An aspartate that hydrogen-bonds to the binder's backbone marks this site, alongside a patch of leucines and valines edged with charged residues. The target is a carrier domain-containing protein from Protofrankia, possibly just one domain of it, and the binder is a nanobody. All structures and binding effects here are model predictions, and experiments might show something different.

Target sequence: MTKNLEITVDREELRGLVADAIERPPAEVVDDADFISELDLDSLMMLEIVVRLEKRYRIKVKDEEFAGITSLNGVYDLVTAKLGGT

Starting nanobody: QVQLQESGGGLVMTGGSLRLSCAVSGRTSDVNIMAWFRQAPGKEREFVSGMRLEDGSTYSADSVKDRFTISRDKTKNTVYLQMNSLKPEDTAVYYCAASERDLFLHAEHAILYDYWGQGTQVTVSS

Co-folded model of the target and the binder:
Amino acid sequence: MTKNLEITVDREELRGLVADAIERPPAEVVDDADFISELDLDSLMMLEIVVRLEKRYRIKVKDEEFAGITSLNGVYDLVTAKLGGT
Amino acid sequence: QVQLQESGGGLVMTGGSLRLSCAVSGRTSDVNIMAWFRQAPGKEREFVSGMRLEDGSTYSADSVKDRFTISRDKTKNTVYLQMNSLKPEDTAVYYCAASERDLFLHAEHAILYDYWGQGTQVTVSS
Repeated sequence: MTKNLEITVDREELRGLVADAIERPPAEVVDDADFISELDLDSLMMLEIVVRLEKRYRIKVKDEEFAGITSLNGVYDLVTAKLGGT
Repeated sequence: QVQLQESGGGLVMTGGSLRLSCAVSGRTSDVNIMAWFRQAPGKEREFVSGMRLEDGSTYSADSVKDRFTISRDKTKNTVYLQMNSLKPEDTAVYYCAASERDLFLHAEHAILYDYWGQGTQVTVSS
């Protein structure tokens, strides 16, 4: 039997973390806005987000998972999966 | 937790070679990426070369990729930087760095690295 933690990641906390990492207002970090094409983030800003996620949630992100972090929704899905084991 | 100690720096003539060593101690099983950075006077620290320890993959900055080679000796927990065809522009303090993260495609970014050595001076004279 696989034990699942019922972890609810606070989407607004994530929005704040992402917004702070890229030095933009939270209102600009719309749930499905593409980080690269719509927010014009460069690789260093993307890495800044990931490093803060790893520290905040005590998770480790791999190269293949990094590629999937393209929006706030992607961040939410990744962190939820890492914490829940799903 | 992880401790890094560089050695092998010194004075060398243009066109010469030098090999830097980085001894890794402590909880070495947690380290996934090793890299060399350098900092010249008045400049920001810059990436030189990195290695993913799991599979031995390497990546080097364009300015050094045909002249510098990162390698390691698993039996001694030591990472090396072989520097050939040295130029005055290579004069810098060279730092060994280690990361527990598994983000090797981003190895050129200093923010990735949790542990740093004290640095070793390399001086290349004309």

Residues are numbered sequentially along each chain, not by an antibody scheme. At the start, the binder's CDR3 loop forms the interface, and every swap lies in that loop unless noted. Each candidate is made from, and compared with, the best design so far, called the parent sequence.

## Candidate 1

Problem: Is predicted binding to the target enhanced by the H109L variant?

Solution: No, it is greatly diminished. Binder H109 rests against the target's helical residues L44 and L47, and with leucine in its place the nanobody cannot be reliably positioned. Leucine looks like a natural partner for other leucines, so this spot may value a flat ring over hydrophobicity alone.

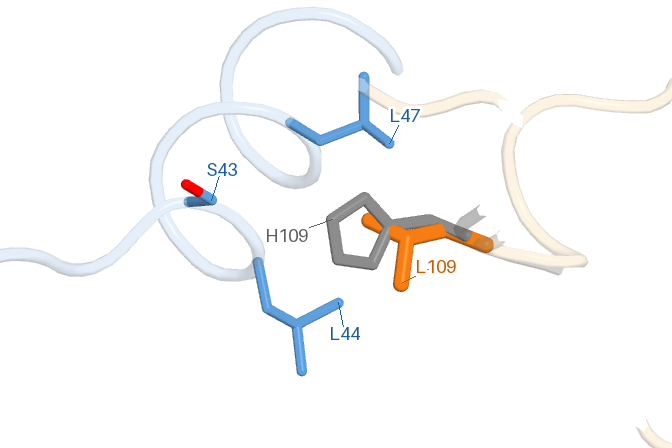
H109L is shown with the old side chain in gray, the new one in orange, and target S43, L44 and L47 in blue. In every panel, a dashed line is a polar contact in that particular model; a bond that most other predictions lack is treated as absent in the text.

## Candidate 2

Problem: Evaluate the effect of L103Y + L105S on the binder's predicted affinity.

Solution: Predicted affinity decreases. In the parent sequence, L103 lies against target V61, K62 and F66, while L105 touches target D63 and hydrogen-bonds to it through the backbone. The variant's placement is uncertain. Tyrosine may be too bulky here, but its effect cannot be separated from serine's.

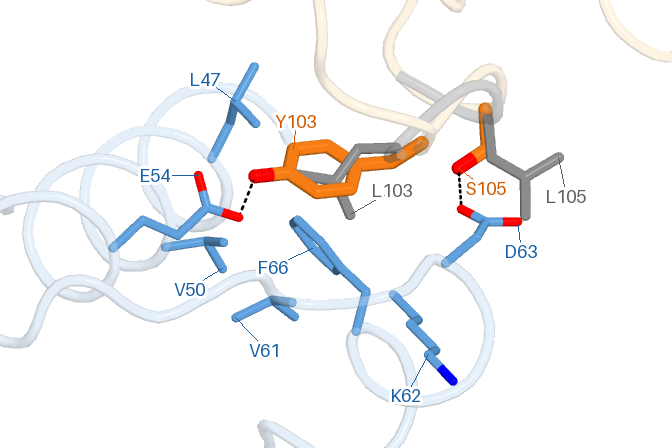
L103Y + L105S is shown near target V61, K62, D63 and F66.

## Candidate 3

Problem: Assess whether R101V damages modelled binding to the target.

Solution: It does; modelled binding suffers. Binder R101 lies along target V51 and E54 and forms a salt bridge with the latter. Short, uncharged valine still touches E54 but gives up both the bridge and V51, which probably explains the decline. A new salt bridge from binder D114 to target K55 does not make up the difference.

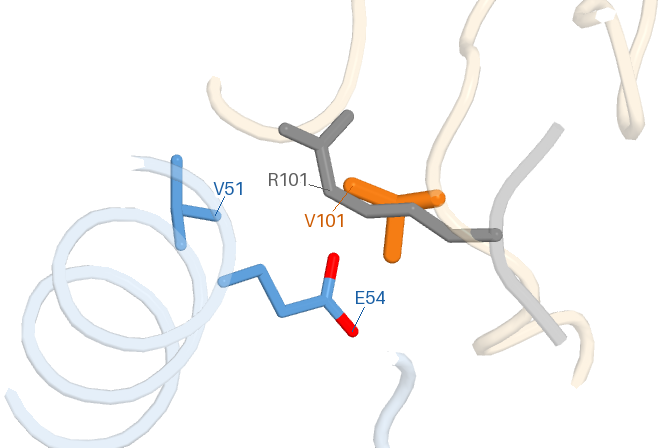
R101V is shown beside target V51 and E54.

## Candidate 4

Problem: Is predicted binding enhanced by R101K + L105I + L112Y?

Solution: No, it is sharply diminished. Before the swaps, binder R101 pairs with target E54, L105 holds target D63, and L112 grazes target L47. Afterward no dependable arrangement emerges. Keeping a positive charge at 101 does not save this combination, and any of the swaps could be responsible.

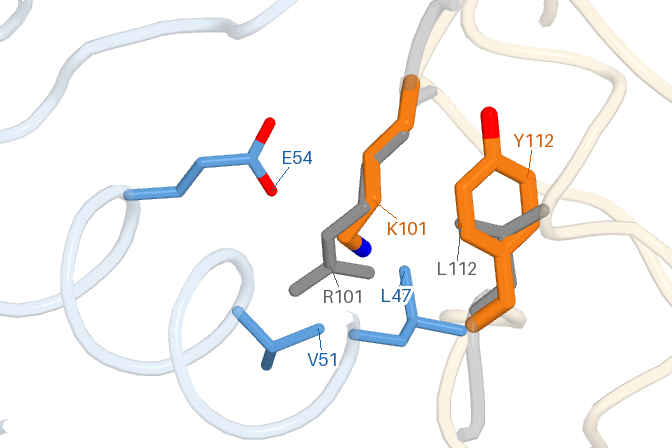
R101K and L112Y are overlaid on the parent's pose near target L47, V51 and E54.

## Candidate 5

Problem: Evaluate the effect of D102S + L103S + L105M on computed affinity.

Solution: Computed affinity decreases, and the binder shifts. Its S102 and the backbone of S103 hydrogen-bond to target D63, and R101 leaves target V51 and forms a salt bridge with D63. Gone are L103's nonpolar packing, the backbone bonds from binder 104 and 105, and H106's contact with target F66. M105 only brushes target S43. The new polar contacts seem a poor trade for the old fit.

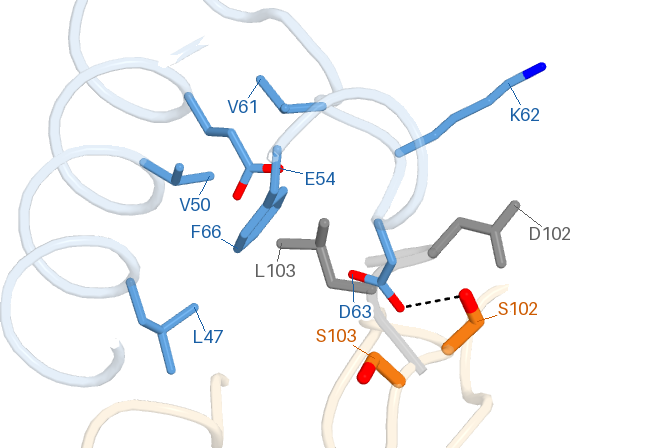
L103S and D102S are shown near target V61, K62, D63 and F66.

## Candidate 6

Problem: Assess whether F104M damages predicted binding.

Solution: It does; predicted binding suffers badly. Binder F104 bonds to target D63 through its backbone, which methionine could also do, yet the variant has no trustworthy placement. The contacts do not explain this result.

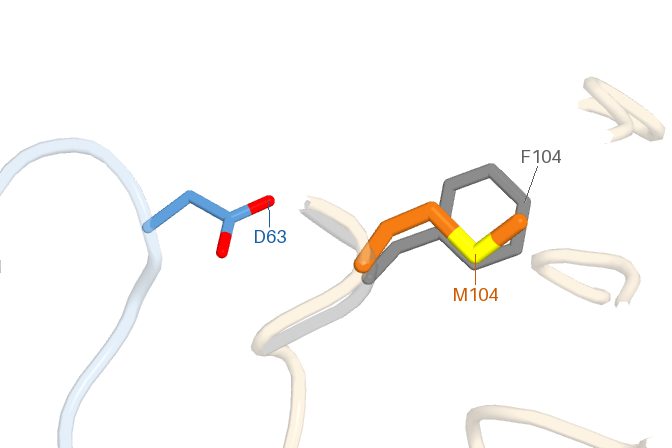
F104M is shown beside target D63.

## Candidate 7

Problem: Is modelled binding enhanced by R101F + D102R + H109M?

Solution: No, it is greatly diminished, and the complex is poorly defined. Phenylalanine cannot replace R101's salt bridge with target E54, arginine at 102 brings positive charge near target K62, and methionine removes the ring that meets target L44 and L47. Each is a plausible cost, but none is isolated.

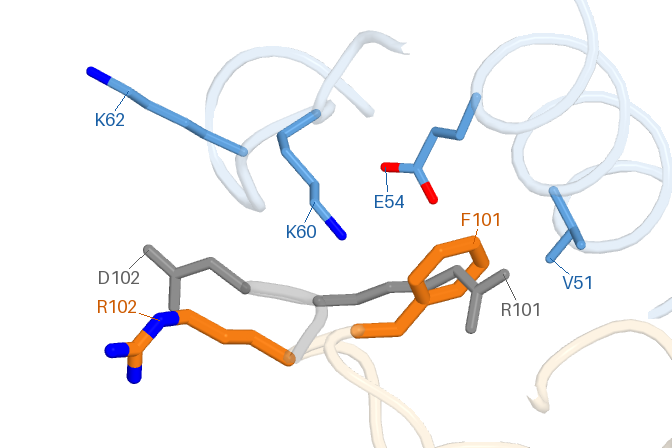
R101F and D102R are shown with target V51, E54, K60 and K62.

## Candidate 8

Problem: Evaluate the effect of L105N + A110E on predicted affinity for the target.

Solution: Predicted affinity increases, and both swaps enter the parent sequence. Binder N105 keeps leucine's backbone bond and packing with target D63, while position 110 has no consistent target contact before or after. A polar amide may suit the charged aspartate better than leucine does, but these contacts do not reveal which swap helps.

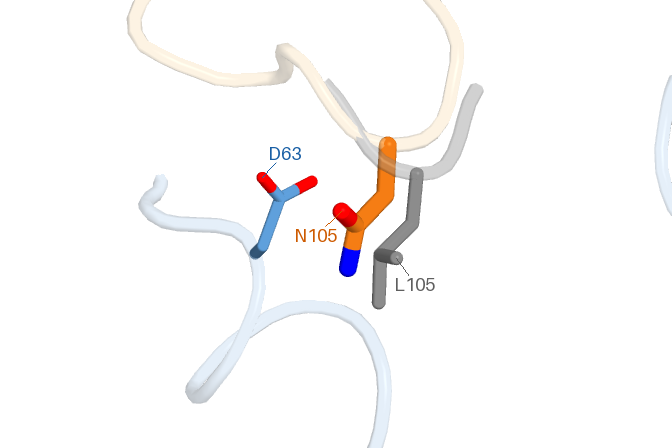
L105N is shown beside target D63.

## Candidate 9

Problem: Assess whether R101Y + L103Q + F104H damages computed binding.

Solution: It does; computed binding suffers. Binder Y101 lies against target V51 and E54 without a salt bridge. Q103 hydrogen-bonds to the backbone of target V61 and touches target L47, V50 and D63, replacing leucine's packing. H104 touches D63, but the backbone bonds from 104 and 105 disappear, as does the one from binder E100 to target K60. New hydrogen bonds to target D63 and S43 apparently fail to compensate.

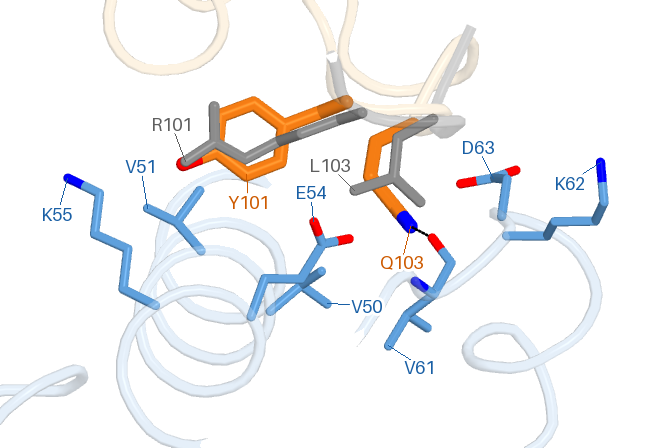
L103Q and R101Y are shown near target V50, V51, E54 and V61.

## Candidate 10

Problem: Is predicted binding enhanced by R101D + F104Q + H109F?

Solution: No, it is diminished. Binder Q104 keeps the backbone bond to target D63, and F109 still meets target L44 and L47. D101, however, puts a negative charge beside target E54, where arginine forms a salt bridge. That repulsion is the likeliest cause, although contacts with the target's K60 to K62 loop also thin out.

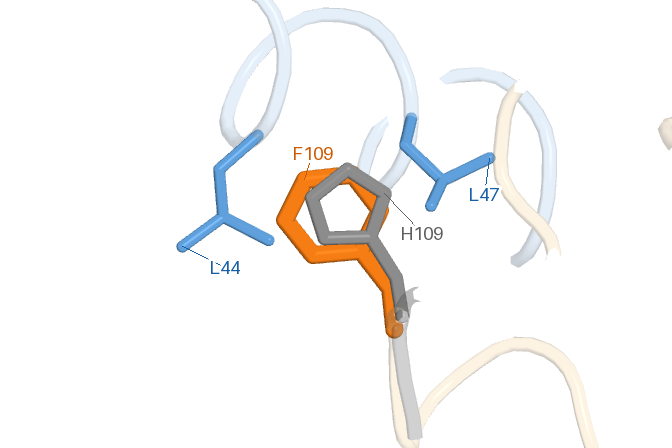
H109F is shown with target L44 and L47.

## Candidate 11

Problem: Evaluate the effect of L103Y + H109V + I111H on modelled affinity.

Solution: Modelled affinity decreases steeply, and no clear binding position remains. All the replaced residues pack against the target, with binder I111 covering L47, E48 and V51 on its helix. A more polar histidine may suit that largely greasy surface poorly, and the changed shapes at 103 and 109 could add to the harm.

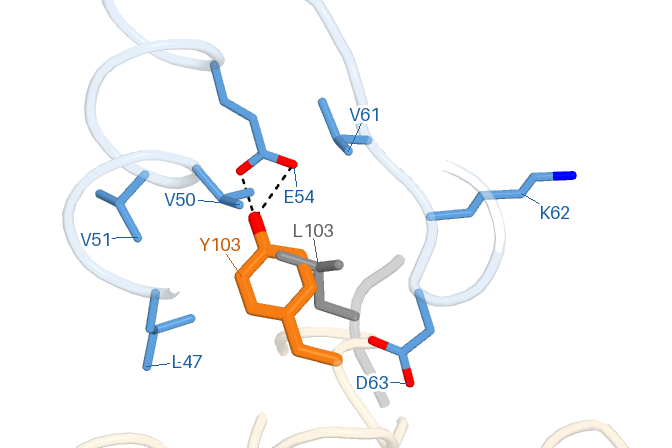
L103Y is shown near target V50, V61, K62 and D63.

## Candidate 12

Problem: Assess whether L103D + H109M + I111D damages predicted binding.

Solution: It does; predicted binding suffers severely, leaving the geometry unresolved. Aspartates replace the hydrophobic side chains that face target V61 and F66 and target L47 and V51. Burying a charge is costly, especially near acids such as target E48 and D63, so these swaps are likely suspects, as is losing the ring at 109.

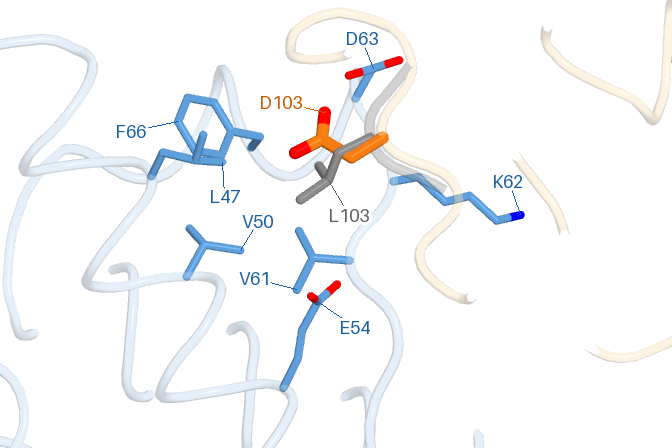
L103D is overlaid on the parent's pose near target V61, D63 and F66.

## Candidate 13

Problem: Is computed binding enhanced by the L112I variant?

Solution: Yes, it is enhanced, and I112 joins the parent sequence. Leucine only skims target L47, whereas isoleucine settles against it. Branching closer to the backbone probably puts nonpolar bulk where this helix can use it. The gain comes even though binder D102 loses packing with target K62, and L103 with target V61 and K62.

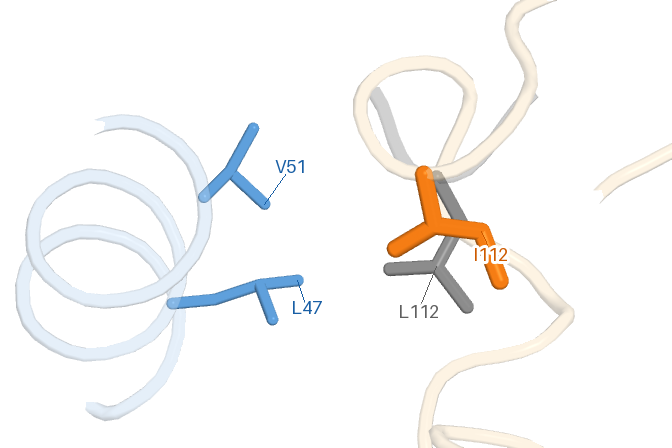
L112I is shown with target L47 and V51.

## Candidate 14

Problem: Evaluate the effect of D102E + H106N + A107V on predicted affinity.

Solution: Predicted affinity increases, and all three swaps are carried forward. Binder D102 hardly reaches the target's loop, but the longer E102 lies against K60 and K62, whose positive charges plausibly suit it. N106 keeps histidine's contact with target L47 but not F66, and V107 makes no lasting contact. Meanwhile L103 gains target V50 and I111 loses target E48. No single swap can take the credit.

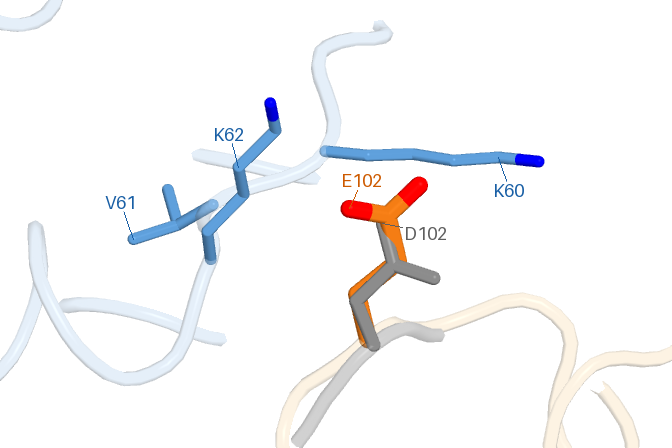
D102E is shown beside target K60, V61 and K62.

## Candidate 15

Problem: Assess whether E102I damages modelled binding.

Solution: It does; modelled binding suffers greatly. Without the glutamate that rests on target K60 and K62, the nanobody has no convincing position. This lone swap suggests that the lysine-bearing loop prefers a flexible acidic partner to a branched hydrophobic one.

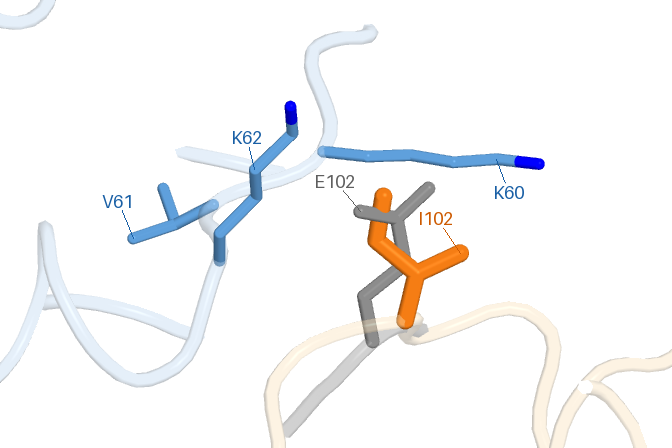
E102I is overlaid on the parent's pose beside target K60, V61 and K62.

## Candidate 16

Problem: Is predicted binding enhanced by N32W + L103W + N105R?

Solution: No, it is strongly diminished. In the parent sequence, N32 of CDR1 lightly touches target K60, L103 fits against target V50 and V61, and N105 holds target D63. Every replacement is larger, so crowding is a reasonable guess, but the variant's structure is too uncertain to confirm it.

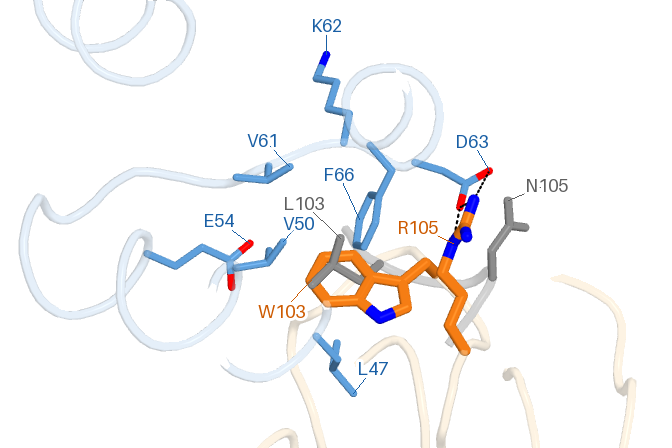
L103W and N105R are shown near target V50, V61 and D63.

## Candidate 17

Problem: Evaluate the effect of L103G + N106L + I111Y on computed affinity.

Solution: Computed affinity decreases sharply, with no reliable docking arrangement. Glycine removes the side chain that meets target V50 and V61 and may loosen CDR3. The other swaps both alter residues touching target L47, where tyrosine could be too large. Their separate contributions are unknown.

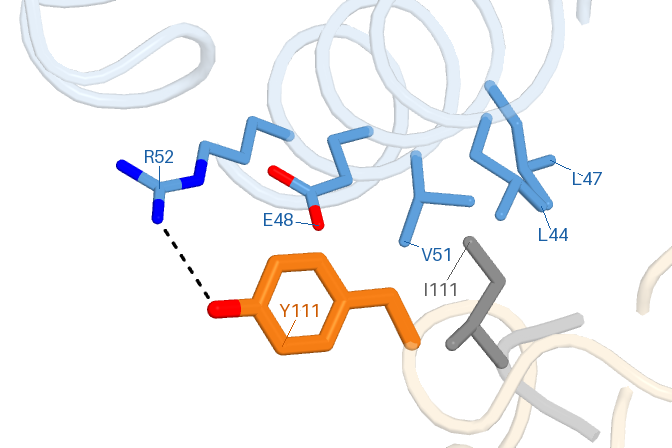
I111Y is shown near target L44, L47, E48 and V51.

## Candidate 18

Problem: Assess whether E100D + F104Y + I111F damages predicted binding.

Solution: It does; predicted binding suffers. Binder D100 and Y104 keep their backbone bonds to target K60 and D63, respectively, and F111 adds target L44 and E48 to isoleucine's contacts. Target K55 gains a salt bridge with binder D114 but also sits near the like charge of R101. That repulsion may contribute, though the cause is unclear; broader contact need not mean a better fit.

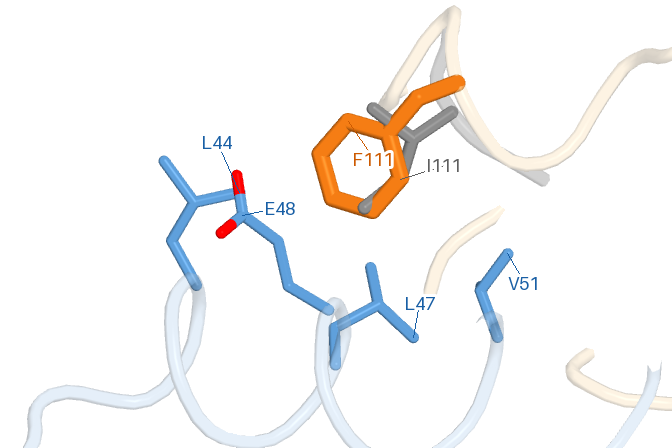
I111F is shown with target L44, L47, E48 and V51.

## What this target wants

The best design is candidate 14, which carries D102E + L105N + H106N + A107V + A110E + L112I. It is predicted to bind far better than the starting nanobody, with moderate confidence in the modelled interface.

Final nanobody: QVQLQESGGGLVMTGGSLRLSCAVSGRTSDVNIMAWFRQAPGKEREFVSGMRLEDGSTYSADSVKDRFTISRDKTKNTVYLQMNSLKPEDTAVYYCAASERELFNNVEHEIIYDYWGQGTQVTVSS

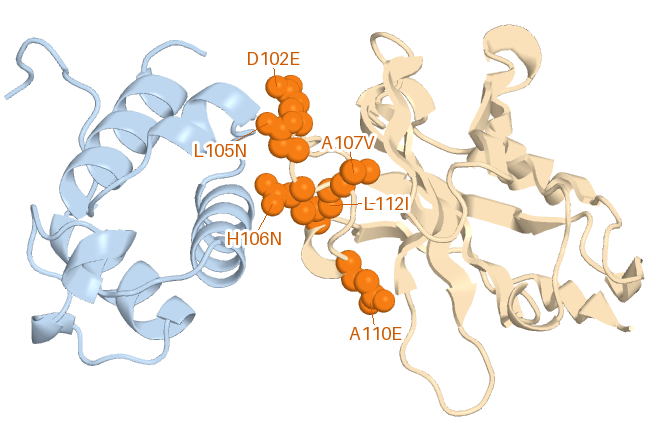
The final complex is shown with the target in pale blue, the binder in pale orange, and side chains that differ from the start as orange spheres.

The predictions favor a CDR3 that lays medium-sized aliphatic side chains on the target's nonpolar patch: binder L103 on V50 and V61, I111 on L47 and V51, and I112 on L47. Beside them, binder N106 touches target L47, and H109, where a ring appears useful, covers target L44 and L47.

Around that patch, they favor complementary charges, with arginine at 101 for target E54 and glutamate at 102 for target K60 and K62. They also favor keeping the backbone bonds from binder E100 to target K60 and from F104 and N105 to target D63, with phenylalanine retained at 104.

The clearest things to avoid, each shown by a lone swap, are valine at 101, isoleucine at 102, methionine at 104 and leucine at 109. The predictions also disfavor aromatic, polar or very small replacements at 103 and aromatic or charged ones at 111, although that evidence comes only from combined swaps.